The target is the flavodoxin-like domain-containing protein from Arachnia propionica.

Target sequence: MSTLIIVESYFGNTLQIAHAIADALPNAKLQSFDEAPDAIPDDIDLLLLGAPTHETALPSPKSRHSAATRNSAGSTNRVQPPPQRGLAEWAKHATIPAGTRTITFDTSAGRFATMFGCAAKAAAKQLRTRGFQVERGPSFTVTAGDVLATGQQEQAAQWAASLLSKN

Starting minibinder: MLRIESYTRGSSRRVRFRYRGITFTYYRFAGREFLPVQGADASEELRRRLVELARLYAENRSLPTAEEVEEARRALA

A model of the two together, with the target as the first chain:
Amino acid sequence: MSTLIIVESYFGNTLQIAHAIADALPNAKLQSFDEAPDAIPDDIDLLLLGAPTHETALPSPKSRHSAATRNSAGSTNRVQPPPQRGLAEWAKHATIPAGTRTITFDTSAGRFATMFGCAAKAAAKQLRTRGFQVERGPSFTVTAGDVLATGQQEQAAQWAASLLSKN
Amino acid sequence: MLRIESYTRGSSRRVRFRYRGITFTYYRFAGREFLPVQGADASEELRRRLVELARLYAENRSLPTAEEVEEARRALA
């Protein structure tokens, strides 16, 4: 099984989740949305799309710029340039083969956010509107101070392992 | 006693340090570097020192010297 994980992350939380998922899968690669092809190759069995939730939605150019200029707990540098595009922009032009199982995931400020909006829900809706079959996947919790809640990497690994059992 | 593990997964590079129950993971991805904080008390100086050590290992692919390891350990205490 070949897995492609495409992710954006500004404090490292979504990236940590992406790595926990990848470590639980037999053949997974991580890419940024700047690097990702618009046309997903048909030899990809599992496509995972990850983003942090910004104000109940996908990151935007404005919110990415704000995140990239903010000096916070997950950053090793004071300021780093924002990426050219993220999930929202990629999803506007991307094509996904019918044989590729596609699932979104996100990091969010709390479980309650999944009821009112999160990046995974927004991304799945955008791609479904374009005619693709996309499953909304889990939201992983970020606490105050922009760090993952305890146990979230383990939960991500467990979720990823469950995908190998015929889903 | 210091264990250093380096992984590349696609375009993401990860360097993990394990020493006497302390674990730090450095990430380089999409032109950005991350050292996620595992505790509330990690100082900016400690983070800077760990990033420098991780960069040396990631760029040169050589193990740090015993002196570099001990210096990092003292900064963690």

None of these binders has been made or assayed, so every structure and binding effect is a prediction.

## Round 1: Y7K

Y7K, in the binder's first strand, raises predicted affinity. Tyr7 has no lasting contact with the target, whereas Lys7 just reaches target Asp23. A positive charge near that carboxylate plausibly helps, though the touch is light and binder Leu35 loses its backbone hydrogen bond with target Gly74. The change is kept.

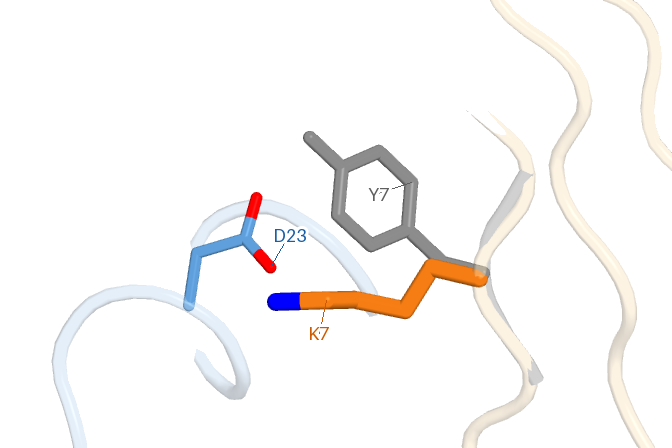
Y7K beside target Asp23, with the old side chain in gray, the new one in orange and the target in blue. These views use one predicted model apiece and draw its polar contacts as dashes; the text counts only contacts that most of the models share.

## Round 2: Y27V + R32I

With Y27V + R32I, in the third and fourth strands, computed binding goes down sharply. In the incumbent, Tyr27 lies against target Leu15, Gln16 and His19, while binder Arg32 hydrogen-bonds to the backbone of target Gln80 and Pro81. The variant cannot be placed reliably. Short, branched hydrocarbons probably cannot reproduce those interactions, but neither change can be blamed separately, and both are dropped.

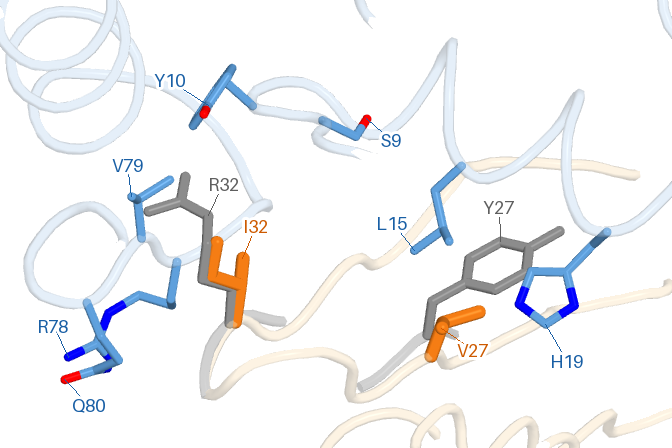
Y27V + R32I, with target residues including Leu15, His19, Arg78 and Gln80.

## Round 3: Y27N

Y27N is inferior to the incumbent by the score. Binder Asn27 still touches target Leu15, but it hydrogen-bonds to target Gln16 and His19 where the ring lay against them. This suggests that the target helix favors broad aromatic cover over a small polar partner. Tyr27 stays.

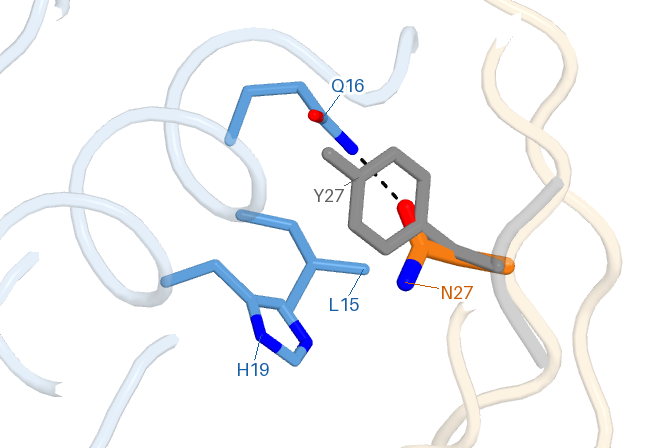
Y27N with target Leu15, Gln16 and His19.

## Round 4: R48Y

R48Y, in the binder's first helix, leaves predicted affinity essentially level. Arg48 only grazes target Asn77, and tyrosine finds no steady partner, so the position appears peripheral. The incumbent stands.

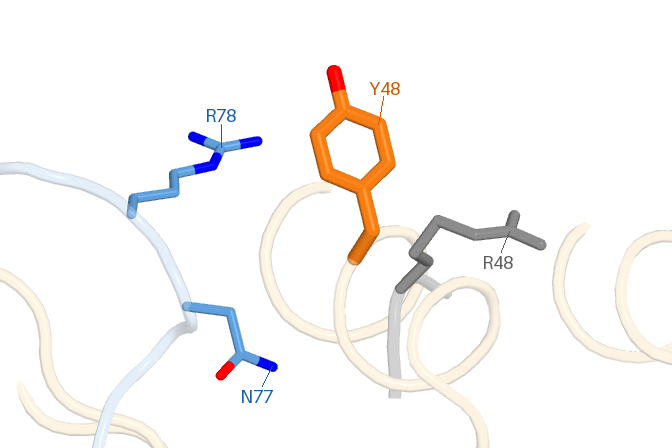
R48Y with target Asn77 and Arg78.

## Round 5: R9Y + F29L

R9Y + F29L, in the first and third strands, is predicted to boost binding. Binder Tyr9 covers target His19, Ala22, Asp23 and Leu30 as the arginine does and keeps the backbone pairing with Leu30, while a hydrogen bond replaces the salt bridge to Asp23. Binder Leu29 holds on to target Leu15, Gln31 and Ser32 but here lacks the phenylalanine's contact with Val7.

A ring tipped with a hydroxyl may suit the partly hydrophobic patch around target Asp23, although the gain cannot be assigned to either change. Both enter the incumbent.

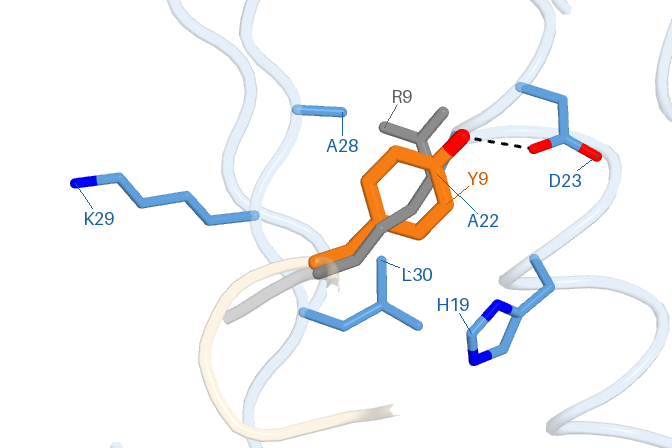
R9Y with target residues including His19, Ala22, Asp23 and Leu30.

## Round 6: E59D

Computed binding goes up with E59D, in the first helix. Neither glutamate nor aspartate keeps contact with the target, so direct interactions do not explain the gain. Elsewhere, binder Arg47 recovers a hydrogen bond to the backbone of target Ala73, seen in the starting design, while binder Ala30, Pro36 and Val37 lose some packing. The helix may be settling differently. Asp59 is carried forward.

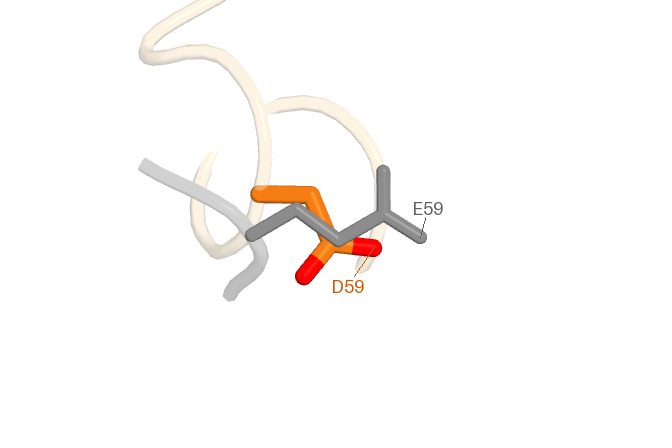
E59D, with no target residue near enough to draw.

## Round 7: E33D + R49K

E33D + R49K, in the fourth strand and first helix, is expected to hurt. Binder Asp33 keeps the backbone hydrogen bond to target Gln80 and adds a salt bridge with target Arg78, while binder position 49 stays off the interface. However, binder Glu44 parts from target Asn77, and binder Arg47 loses its bond to target Ala73. These losses may outweigh the new charge pair. Neither change is kept.

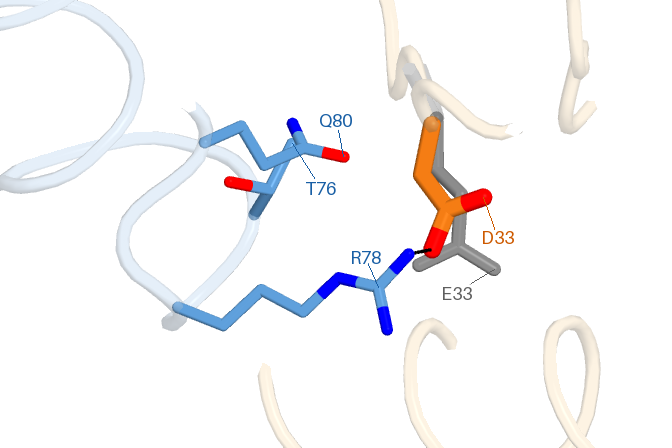
E33D with target Thr76, Arg78 and Gln80.

## Round 8: R55F

Predicted affinity falls steeply with R55F, in the first helix. Binder Arg55 sits close to target Arg78, and phenylalanine replaces that apparent repulsion with packing. Yet binder Glu44 and Arg47 lose their holds on target Asn77 and Ala73, which hints that the helix sits less well against this target loop. Arg55 is retained.

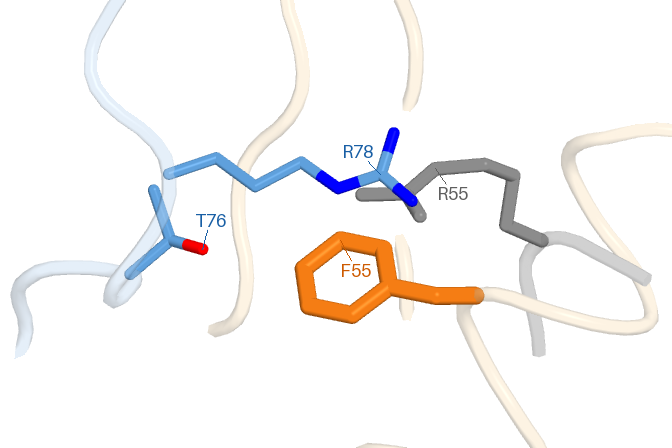
R55F with target Thr76 and Arg78.

## Round 9: E33D

On its own, E33D is predicted to diminish binding. The backbone bond to target Gln80 survives, but no salt bridge to target Arg78 appears. Binder Glu44 and Arg47 again lose their loop contacts, and additions such as a salt bridge from binder Arg32 to target Asp34 do not compensate. Shortening this side chain is therefore enough to lower predicted affinity without R49K. Glu33 stays.

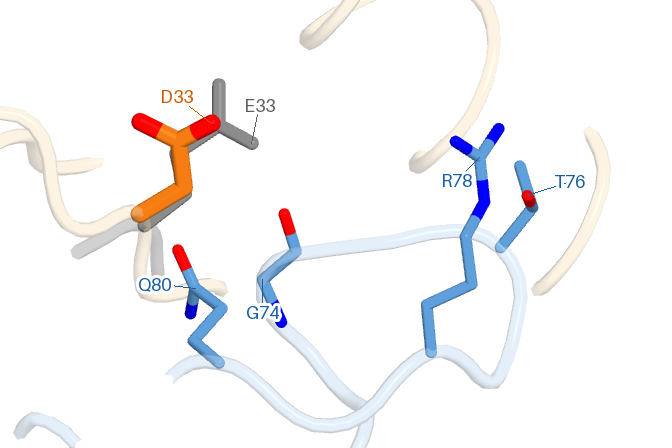
E33D with target Gly74, Thr76, Arg78 and Gln80.

## Round 10: R55Q

R55Q sends computed binding down. Neutral Gln55 removes the like-charge pairing but only brushes target Arg78, and the bond from binder Arg47 to target Ala73 disappears. As with phenylalanine, relieving the apparent repulsion seems to cost more along the helix than it returns. The incumbent is unchanged.

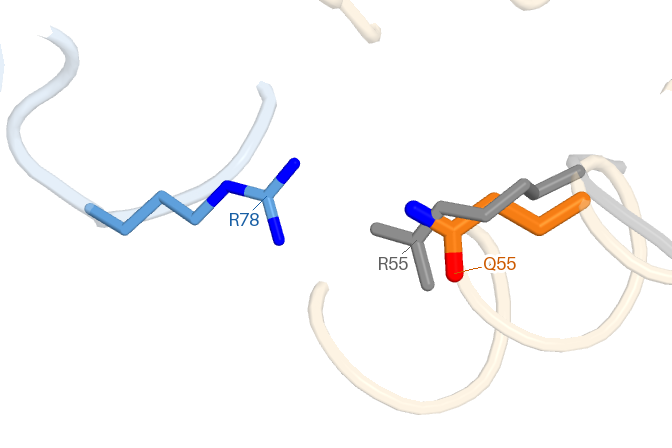
R55Q beside target Arg78.

## Round 11: R18E + L50M

By the score, R18E + L50M, in the second strand and first helix, is inferior. Neither position has a steady target contact before or after. Binder Ala30 gains packing with target Glu35, and binder Glu44 loses it with target Asn77, but these shifts offer no clear explanation. Both changes are discarded.

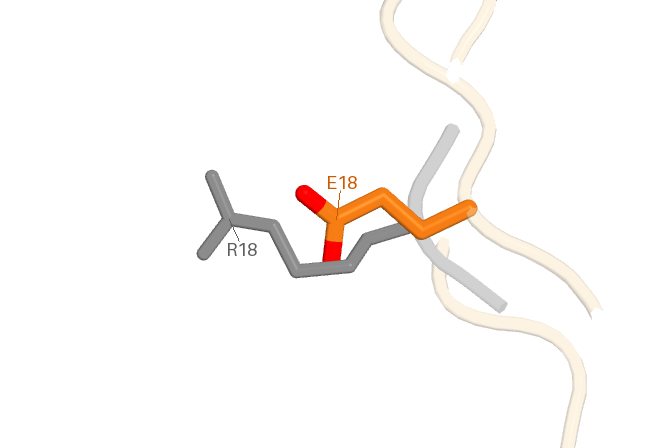
R18E, with no target residue within drawing distance.

## Round 12: R55D

R55D is expected to hurt binding severely. Aspartate could in principle pair with target Arg78, but this short side chain makes no stable target contact. Binder Arg47 loses its bond to target Ala73, and binder Val51 comes away from target Thr76. Aromatic, neutral polar and acidic replacements all lose that Ala73 bond, suggesting that Arg55 helps position the binder's helix. It remains in place.

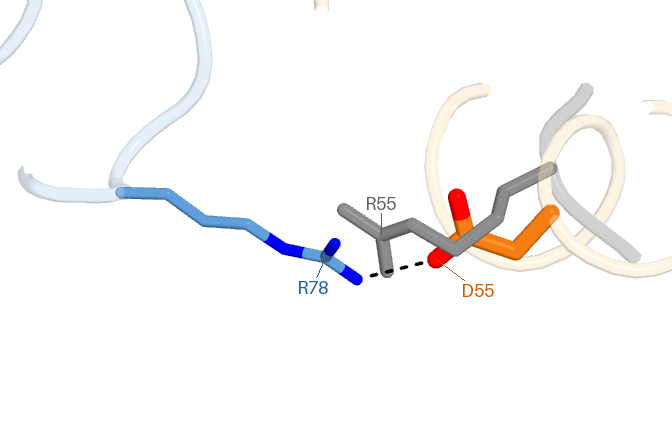
R55D beside target Arg78.

## Round 13: S12Y + Y27F

Under S12Y + Y27F, in the second and third strands, predicted affinity falls a long way. In the incumbent, Ser12 hydrogen-bonds to target His19 and rests against target Leu30, while binder Tyr27 adds a hydrogen bond with target Gln153 to its helix packing. The variant has no dependable binding geometry. Crowding at position 12, loss of the hydroxyl at position 27, or both could be responsible. Neither change is adopted.

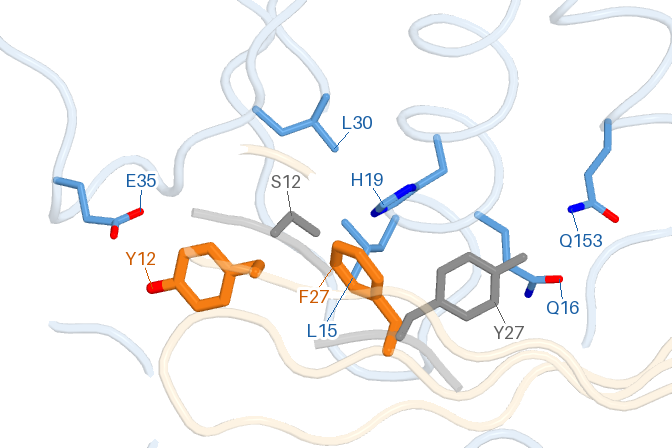
S12Y + Y27F overlaid on the incumbent's pose, with target Leu15, Gln16, His19, Leu30, Glu35 and Gln153.

## Round 14: R32F

Computed binding holds about steady with R32F, in the fourth strand. Binder Arg32 hydrogen-bonds to the backbone of target Ser9, Gln80 and Pro81, whereas Phe32 lies against target Ser9 through Gly12 and Leu15. Binder Phe34 already covers that patch and now gives up target Tyr10 and Leu15, while binder Glu33 loses its bond to target Gln80. The new ring seems merely to trade one set of contacts for another, and Arg32 stays.

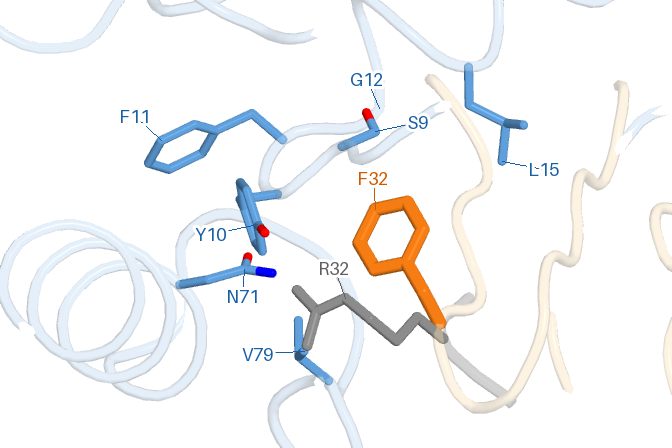
R32F with target residues including Ser9, Tyr10, Phe11, Gly12 and Leu15.

## Round 15: L35Q

L35Q, in the loop after the fourth strand, is predicted to diminish binding. Binder Leu35 lightly touches target Gly74, Ser75 and Thr76, while glutamine skims only Ser75. Despite new packing elsewhere, binder Glu44 and Arg47 lose their contacts with the same target loop, so leucine may help seat it. The change is not kept.

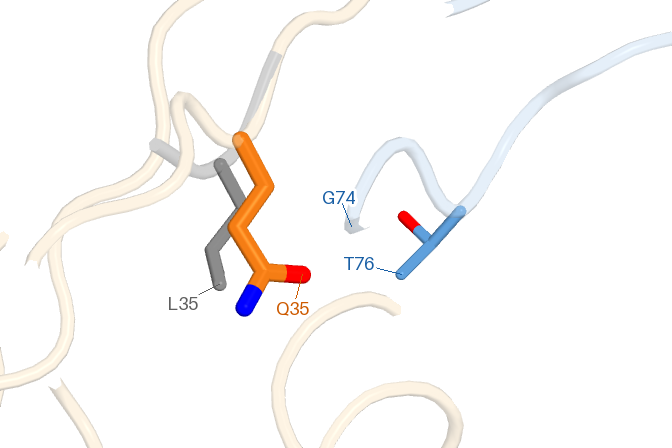
L35Q with target Gly74 and Thr76.

## The resulting design

The best design carries Y7K + R9Y + F29L + E59D. It is far superior to the start by the score, and its interface is predicted with confidence.

Final sequence: MLRIESKTYGSSRRVRFRYRGITFTYYRLAGREFLPVQGADASEELRRRLVELARLYADNRSLPTAEEVEEARRALA

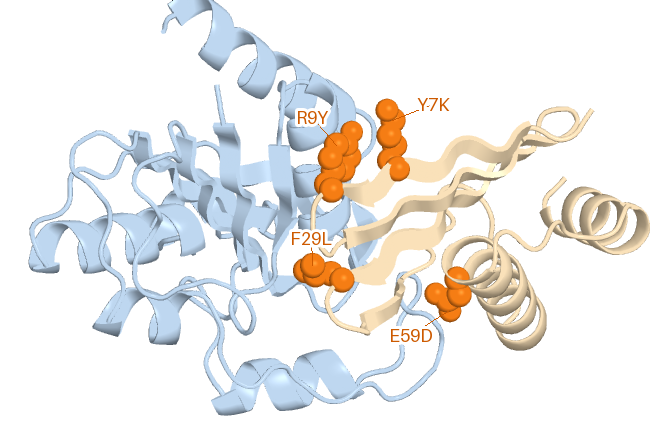
The whole final complex, with the target in pale blue, the binder in pale orange and side chains that differ from the start as orange spheres.

## What this target wants

The predictions favor aromatic cover with polar tips along the target helix spanning Leu15 to Asp23. Binder Tyr9 and Tyr27 supply it, supported by a small hydrogen-bonding Ser12 and by positive Lys7 and Arg14 near target Asp23. Binder Tyr9 and Ser11 also pair with the backbone of target Leu30. Hydrophobic Leu29 and Phe34 on the binder meet target Leu15 and the neighboring strand and loop. Tyr9 and Leu29 are supported only as a pair, and the roles of Ser11, Arg14 and Phe34 rest on modelled contacts alone.

At the target loop from Ala73 to Pro81, the predictions favor long arginines at binder positions 32 and 47 to reach the target backbone, although phenylalanine at 32 does about as well. They also favor keeping binder Glu33, Leu35 and Arg55, with Asp59 off the interface. The bond from binder Arg47 to target Ala73 is worth watching, since many inferior variants lose it, though it is not shown to be the cause.

The models argue against shrinking binder Tyr27, combining a bulky residue at 12 with loss of the Tyr27 hydroxyl, shortening Glu33, putting glutamine at 35, or replacing Arg55 merely because it faces another arginine.